Interviewer: What is the target, and what does the binder have to hold on to? These are the two starting sequences.
Target: MNQDKEATHFIEKAGEEQREILKLLRNLIAQAVPEAKEQFKWNRPVYGTQKDFSYLQTAKNYVTLGFFNFKKVDDPKRLLEGTGKQMRHIKISKKEDIKAELFSTMLHQAAKQSGN
Starting binder, a 91-residue minibinder: DDDEEEKEIKKEALKELFEILKELVEEAEKRNGSLEELEILSDIAQFILVIYEELTEDDDDDDDEDEMLEMMLRLDNFIKGKAEKEEKRRQ

Computed backbone of the complex, before any changes:
Amino acid sequence: MNQDKEATHFIEKAGEEQREILKLLRNLIAQAVPEAKEQFKWNRPVYGTQKDFSYLQTAKNYVTLGFFNFKKVDDPKRLLEGTGKQMRHIKISKKEDIKAELFSTMLHQAAKQSGN
Amino acid sequence: DDDEEEKEIKKEALKELFEILKELVEEAEKRNGSLEELEILSDIAQFILVIYEELTEDDDDDDDEDEMLEMMLRLDNFIKGKAEKEEKRRQ
């Protein structure tokens, strides 16, 4: 997966703890969906194949791992939050909140189904 | 507090602008508007979204923010599809 210059700047500008979380999530996305393209749009890193499937965003006290279409994603731990028609997100306040194996499966599912 | 009231007034104005923009986007998509027109609408929508997010408290469950982002995604997909068709025709 490519590393977009603006997305890198966004990550490097984050607060220390958020920056570490963002780097871990970026790497997780790259591992789960190696064919993904990283772009910077809508003031955030956005990840896509044929269609965009995920994004990263920051808030005061957490990092958001966003999913543009939650209906293609299994969420057995009920981590997905939000009220959008198709969008959901996971709030990550600390490194320990990163469920790497589960998140990788969810990201793979989100990306795999965007083209079909 | 005056700061909080002013922030809410700005957020309401941005929501009204976004609804007008949403109607313009839907009309442009229906009539298969030019890439230039669609990209201008996309830039304006992104501007509104960014400012709205800056005014929103630290709460990702804002329904209006999610609606804006979902519209942005739909418009982006429409622009990409149109650009791909125009590139193939040129070749």
């Amino acid at each position: 997966m490519n590393q977009d210059k603006e997305a890198t700047h966004f990550i490097e500008k984050a607060g220390e703890e958020q920056r570490e979380i963002l780097k871990l999530l970026r790497n997780l996305i790259a591992q789960a969906v190696p064919e993904a393209k990283e772009q910077f749009k809508w003031n955030r890193p956005v990840y896509g194949t044929q269609k965009d499937f995920s994004y990263l965003q920051t808030a005061k006290n957490y990092v958001t791992l966003g999913f543009f279409n939650f209906k293609k994603v299994d969420d057995p731990k009920r981590l997905l939050e939000g009220t959008g028609k198709q969008m959901r997100h996971i709030k990550i306040s600390k490194k320990e909140d990163i469920k790497a194996e589960l998140f990788s499966t969810m990201l793979h599912q989100a990306a795999k189904q965007s083209g079909n | 507090d005056d700061d909080e009231e002013e922030k809410e007034i700005k957020k309401e104005a941005l929501k009204e602008l976004f609804e007008i923009l949403k109607e313009l986007v839907e009309e442009a998509e229906k009539r298969n508007g030019s890439l230039e027109e669609l990209e201008i609408l996309s830039d304006i929508a992104q501007f509104i979204l960014v400012i709205y997010e800056e005014l929103t408290e630290d709460d990702d469950d804002d329904d209006d923010e999610d609606e804006m982002l979902e519209m942005m995604l739909r418009l982006d997909n429409f622009i990409k599809g149109k650009a791909e068709k125009e590139e193939k025709r040129r070749q």

Designer: The target is a DUF1801 domain-containing protein from Bacteroidota, and the sequence may be just one domain of it. Its site mixes greasy and charged surface. Trp42, Tyr55, Phe68 and Met87 offer hydrophobic area, and around them sit positive Lys41, Arg44, Lys51 and Lys91 and negative Asp52 and Glu81. A strand running through Gln57, Thr58 and Ala59 to Tyr62 adds polar groups and exposed backbone. The binder meets this site with helix 2, helix 3 and the loop between them. Everything here, structures and outcomes alike, is a computed prediction; no binding has been measured.

Interviewer: Start with Val50Thr + Asp66Glu. Val50 is on helix 2 and Asp66 on helix 3. What happens?

Designer: Predicted affinity is essentially unchanged, so the baseline stays as it is. Val50 packs against the target's Asn43, and Thr50 hydrogen-bonds to it instead. Asp66 only grazes Met87, whereas Glu66 hydrogen-bonds to His89. Both new side chains find polar partners, but the contacts don't explain why this brings no gain.

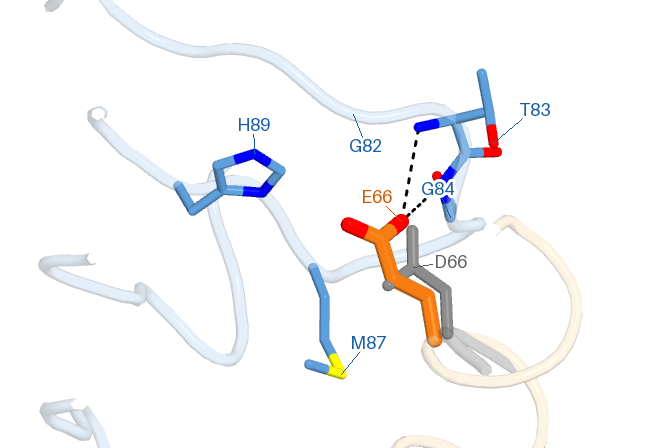
Asp66Glu on the binder, with the old side chain in gray, the new one in orange, and target residues including Met87 and His89 in blue. Only one of the repeated predictions is pictured each time, with dashes for its possible hydrogen bonds; the text goes by what most predictions agree on, which may be fewer bonds.

Interviewer: Next is Ile40Ala, also on helix 2.

Designer: This mutant is about as likely to bind as the baseline, by the model, and it is not carried forward. Neither Ile40 nor Ala40 has a lasting contact with the target. A smaller side chain here probably matters little because the position lies outside the interface.

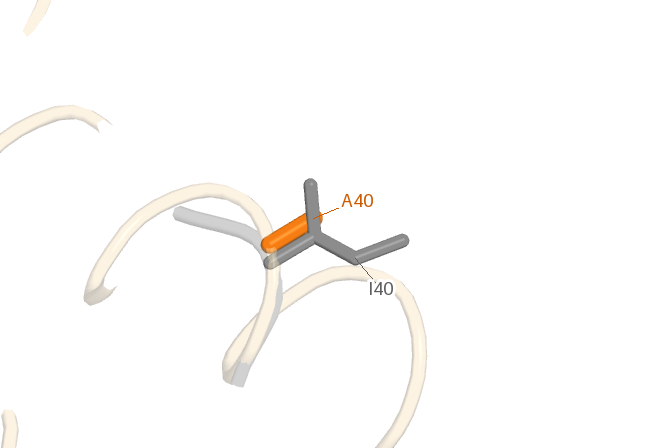
Ile40Ala on the binder, with no target residue close enough to be drawn.

Interviewer: Now Gln46Val + Asp76Thr, one mutation on helix 2 and one on helix 3.

Designer: The pair is predicted to weaken binding, so the baseline is kept. Gln46 packs on the target's Trp42 and hydrogen-bonds to its backbone; Val46 hardly meets that residue. Asp76 forms a salt bridge with Lys41, and Thr76 keeps only the packing on Trp42. The binder's Asp62 gains contacts with His89 and Lys91, yet the outcome is still worse. A likely reason is that neither new side chain can replace the polar or charged contact it removes, though the two effects can't be separated.

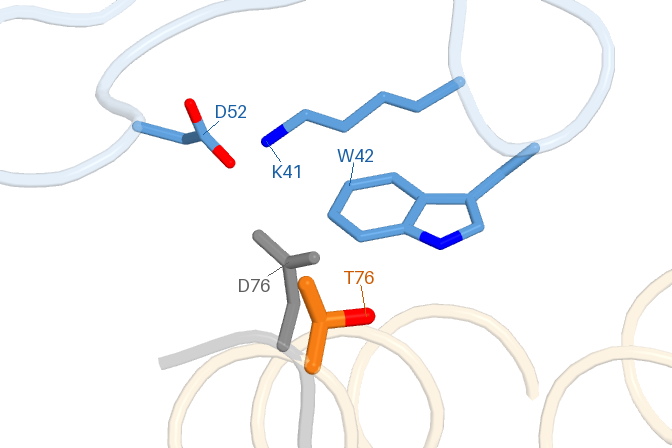
Asp76Thr on the binder, near Lys41, Trp42 and Asp52 of the target.

Interviewer: What about Gln46Arg + Asp58Ala? Asp58 is in the loop.

Designer: Predicted affinity falls, and the baseline does not change. Arg46 loses the hydrogen bond to Trp42's backbone and most of the packing on that residue. Ala58 still packs on the target's Ala59, as Asp58 does. The visible loss is therefore at position 46, where a positive side chain may sit poorly near Lys41 and Arg44. Still, the pair doesn't prove which mutation is responsible.

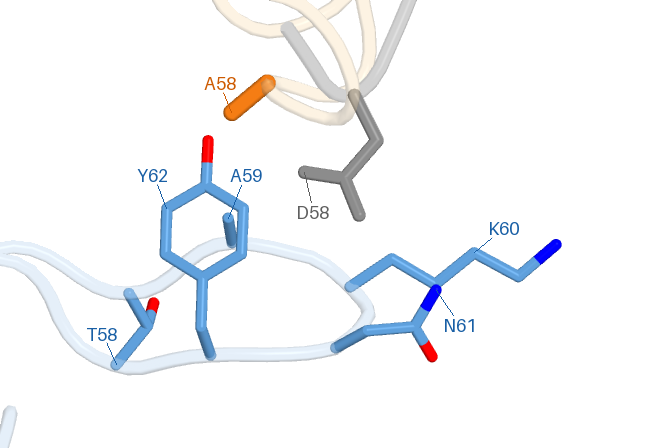
Asp58Ala on the binder, near the target's Thr58, Ala59, Lys60, Asn61 and Tyr62.

Interviewer: And Glu54Asn on helix 2?

Designer: There is no real change in predicted binding, and the mutation is not adopted. Position 54 has no steady target contact with either side chain. The salt bridge between the binder's Lys80 and the target's Asp52 disappears from the model, but the overall prediction hardly responds.

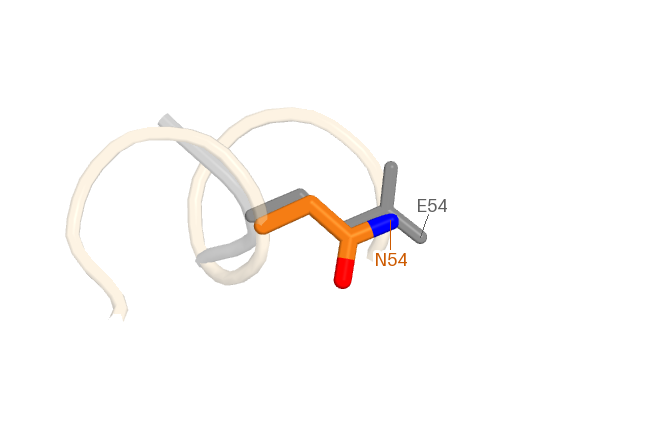
Glu54Asn on the binder, with no target residue close enough to be drawn.

Interviewer: Then Glu65Lys + Leu69Ala, both on helix 3.

Designer: This mutant is far less likely to bind, by the model, and the baseline remains. Leu69 packs on Trp42, Arg44, Tyr55, Phe68 and Met87, while Glu65 lightly touches Arg44. The mutant's placement on the target is too uncertain for its new contacts to be read. Shrinking a side chain amid so much hydrophobic surface is a plausible cause, but placing a positive charge near Arg44 may also contribute.

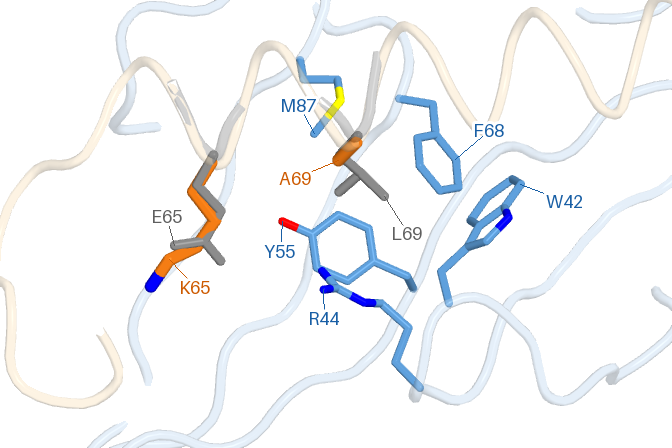
Leu69Ala and Glu65Lys, with the mutant laid onto the earlier design's pose near Trp42, Arg44, Tyr55, Phe68 and Met87 of the target.

Interviewer: Next, Asp58Pro + Leu73Gln, in the loop and on helix 3.

Designer: It is expected to hurt, so the baseline stands. Pro58 makes only faint contact with Ala59 and Tyr62, where Asp58 packs on Ala59. Gln73 keeps Leu73's packing on Trp42 and Phe68 and adds a hydrogen bond to Asp52's backbone. That bond evidently doesn't rescue the pair. Gln73 may be too polar beside Phe68, but Pro58 could equally be at fault.

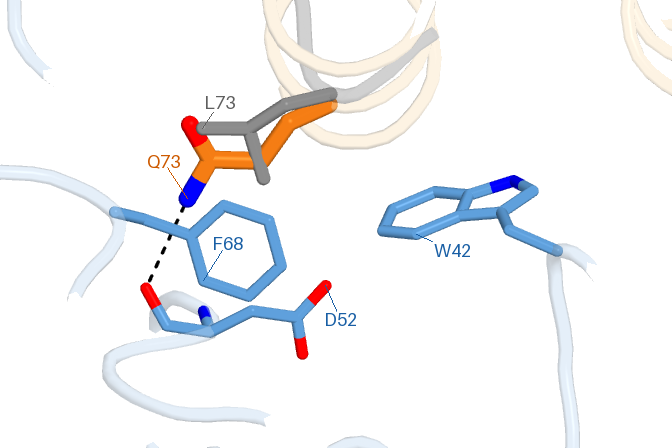
Leu73Gln on the binder, near Trp42, Asp52 and Phe68 of the target.

Interviewer: How does Asp76Tyr do by itself?

Designer: It is predicted to diminish binding, and Asp76 stays in the baseline. Tyr76 packs on Lys41 and Trp42, but it gives up Asp76's salt bridge with Lys41. As a single mutation, this isolates the position: an uncharged aromatic seems a poor trade for a negative charge beside a lysine, even though it also removes Asp76's unfavorable closeness to Asp52.

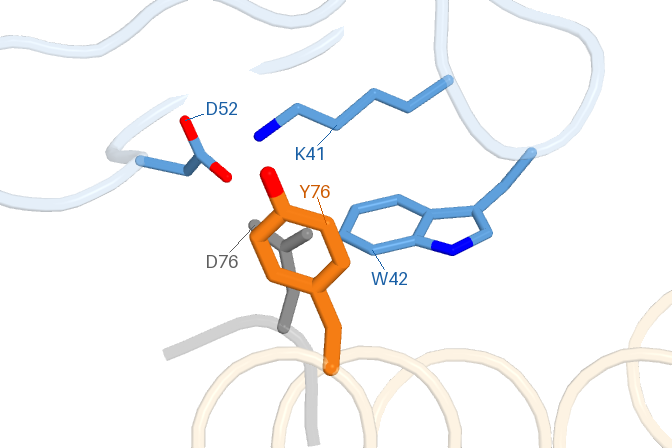
Asp76Tyr on the binder, near Lys41, Trp42 and Asp52 of the target.

Interviewer: Now Gln46Glu + Glu53Asp, both on helix 2.

Designer: The pair is predicted to strengthen binding and becomes the new baseline. Glu46 keeps Gln46's packing on Trp42 and the hydrogen bond to its backbone. Glu53 has a salt bridge with Arg44; the shorter Asp53 hydrogen-bonds to Asn43 and Gln57 instead. Those polar partners may suit Asp53, and Glu46's negative charge may suit a site rich in lysine and arginine. The credit belongs to the pair, since neither mutation is tried alone.

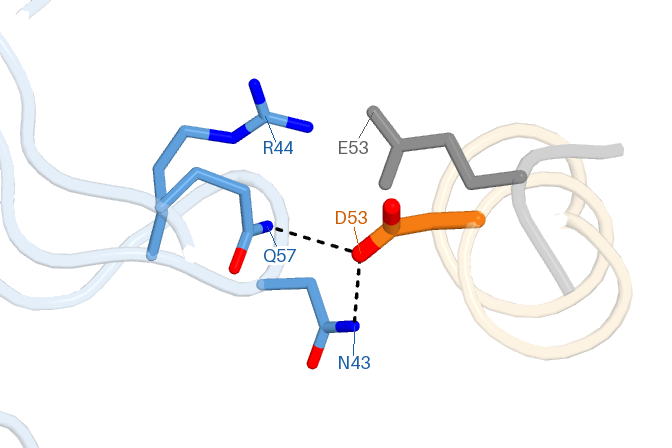
Glu53Asp on the binder, near Asn43, Arg44 and Gln57 of the target.

Interviewer: On that baseline, what do Leu69Ile + Met72Ile do on helix 3?

Designer: The mutant is less likely to bind, by the model, and both mutations are dropped. Ile69 still packs on Trp42, Phe68 and Met87 but loses Arg44 and Tyr55. Ile72 keeps Met72's packing on Trp42. Equal greasiness isn't enough, it seems: the branched isoleucine may fill the space around position 69 less well than leucine.

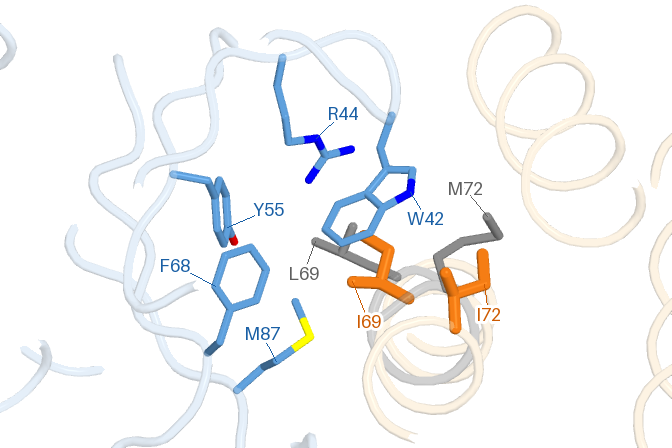
Leu69Ile and Met72Ile on the binder, near Trp42, Arg44, Tyr55, Phe68 and Met87 of the target.

Interviewer: Then Asp53Glu + Lys80Ala, which restores the starting residue at 53.

Designer: Predicted binding weakens, so Asp53 and Lys80 both stay. Glu53 regains the salt bridge with Arg44 but loses the hydrogen bonds to Asn43 and Gln57. Ala80 touches nothing, while Lys80 sits near the like-charged Lys41. Removing that repulsion doesn't rescue the mutant. The result fits a preference for Asp53, without proving it.

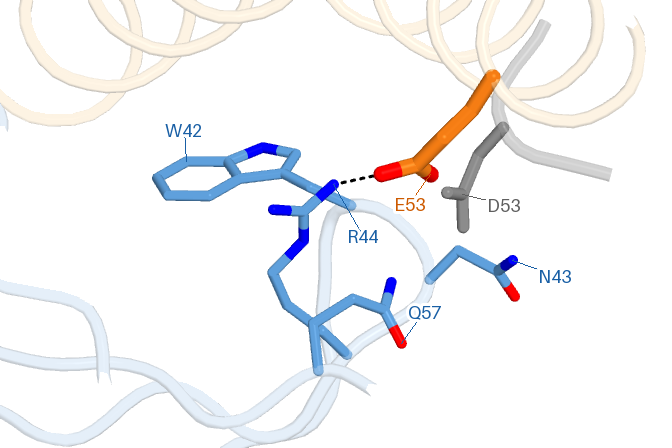
Asp53Glu on the binder, near Trp42, Asn43, Arg44 and Gln57 of the target.

Interviewer: What does Leu73Tyr do on helix 3?

Designer: It is expected to help, and Tyr73 joins the baseline. Leu73 packs on Trp42, Asp52 and Phe68. Tyr73 keeps the last two but no longer packs on Trp42. An aromatic ring is a natural neighbor for Phe68, and its polar hydroxyl may be at ease near Asp52. Because this mutation is made alone, the gain can be assigned to it.

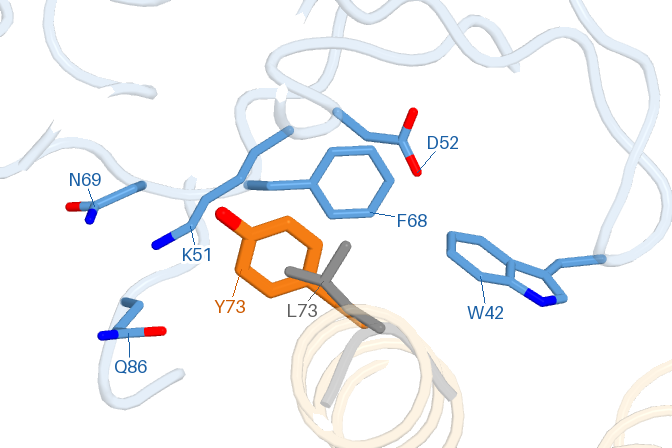
Leu73Tyr on the binder, near target residues including Trp42, Asp52 and Phe68.

Interviewer: And Asn77Gln, further along helix 3?

Designer: The prediction barely moves, and Asn77 is retained. Asn77 packs on the target's Lys51, which Gln77 only brushes. Both side chains are polar and uncharged, so a small effect is unsurprising at what looks like a minor contact.

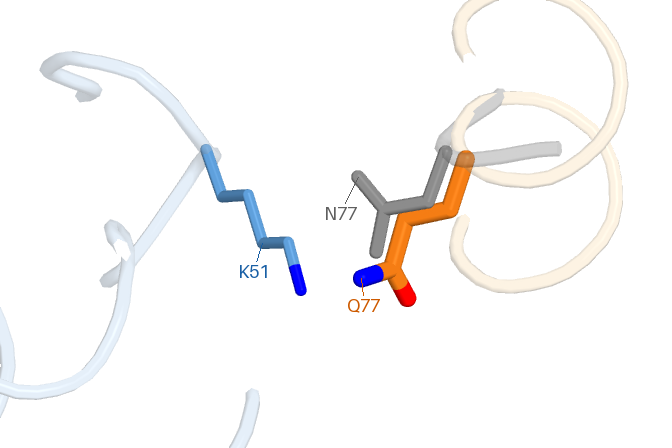
Asn77Gln on the binder, near Lys51 of the target.

Interviewer: Now Asp61Glu + Asp76Tyr, in the loop and on helix 3.

Designer: Predicted affinity falls sharply, and the baseline is unchanged. Asp61 has a salt bridge with Lys91 and hydrogen bonds to Tyr62 and His89; Glu61 merely skims Tyr62 and Lys91. Tyr76 hydrogen-bonds to Lys41 but again lacks the salt bridge. Tyr76 already looks unfavorable alone, and the longer Glu61 may add to the harm by losing its partners.

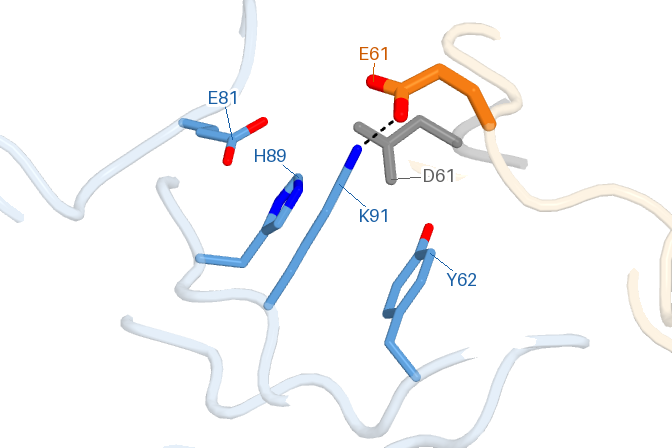
Asp61Glu on the binder, near Tyr62, Glu81, His89 and Lys91 of the target.

Interviewer: Next, Glu57Lys + Asp62Arg, both in the loop.

Designer: The pair is predicted to boost binding and is carried forward. Neither original side chain has a steady target contact. Arg62 hydrogen-bonds to Gln57 and to Thr58's backbone and packs on Ala59, while its own backbone hydrogen-bonds to Tyr62. Lys57 has only light contact with the target's strand. The long, polar Arg62 probably contributes more, but the pair isn't separated.

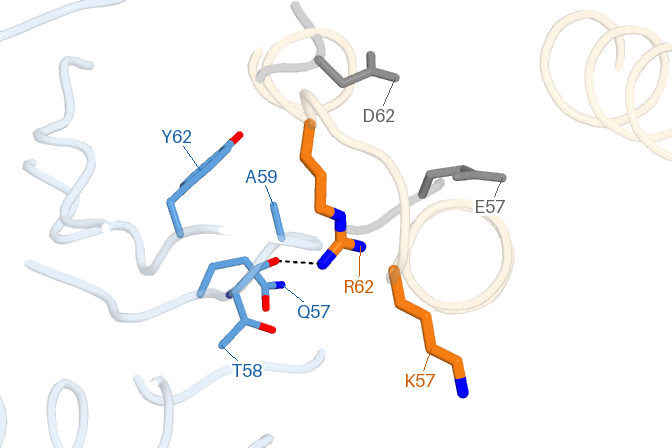
Asp62Arg and Glu57Lys, with the old binder laid onto the new pose near Gln57, Thr58, Ala59 and Tyr62 of the target.

Interviewer: And Glu46Asn + Met72Asn, on helices 2 and 3?

Designer: Predicted binding holds level, so Glu46 and Met72 remain. Asn46 still packs on Trp42 but loses the hydrogen bond to its backbone. Asn72 also keeps its packing there. Retaining contact with Trp42 may be what makes these changes tolerable.

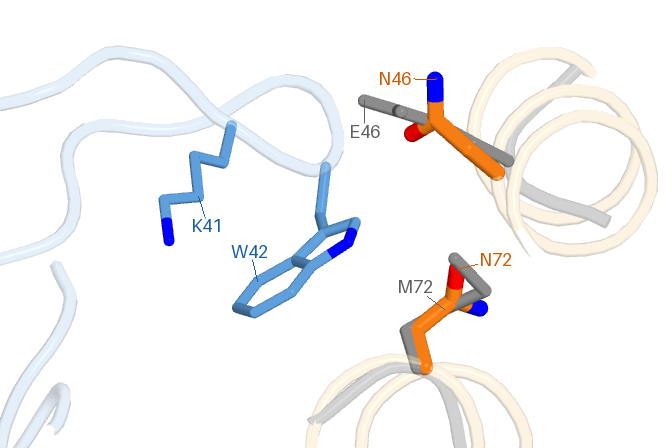
Glu46Asn and Met72Asn on the binder, near Lys41 and Trp42 of the target.

Interviewer: Which design comes out on top overall?

Designer: The best is the baseline with Gln46Glu + Glu53Asp + Glu57Lys + Asp62Arg + Leu73Tyr. It is predicted to bind far better than the starting design, and its modelled interface is confident.
Final binder: DDDEEEKEIKKEALKELFEILKELVEEAEKRNGSLEELEILSDIAEFILVIYDELTKDDDDRDDEDEMLEMMYRLDNFIKGKAEKEEKRRQ

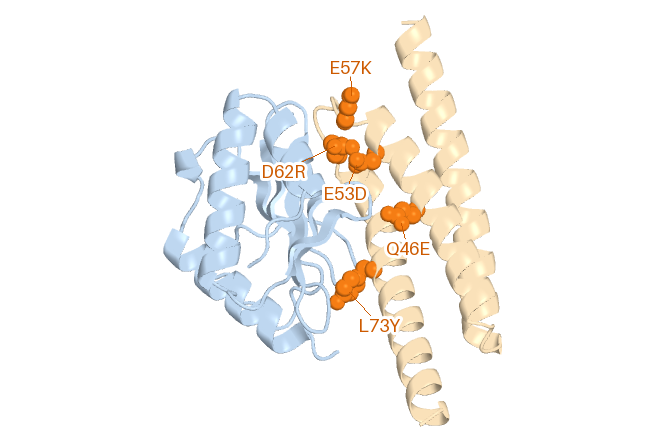
The whole final complex, with the target in pale blue, the binder in pale orange, and the side chains that differ from the start as orange spheres.

Interviewer: So what does this target want from a binder?

Designer: The predictions favor a greasy center with matched charges around it. At the center, position 69 favors leucine against Trp42, Tyr55, Phe68 and Met87; alanine and isoleucine both appear in weaker mutants, though always with a second mutation. Position 73 favors tyrosine over leucine beside Phe68 and Asp52, and that comparison is clean.

At the rim, position 76 favors aspartate facing Lys41, and tyrosine there is unfavorable even alone. Position 61 probably wants aspartate near Lys91 and His89. Position 53 seems to prefer aspartate to glutamate, and position 46 suits a polar or negative side chain that stays on Trp42; valine and arginine appear there only in weaker pairs. In the loop, Arg62 with Lys57 looks useful along the target's strand.

Positions 40 and 54 tolerate change, as does 77. What to avoid is shrinking or reshaping Leu69, giving up the charge at Asp76, or assuming that one added hydrogen bond will repay a lost contact.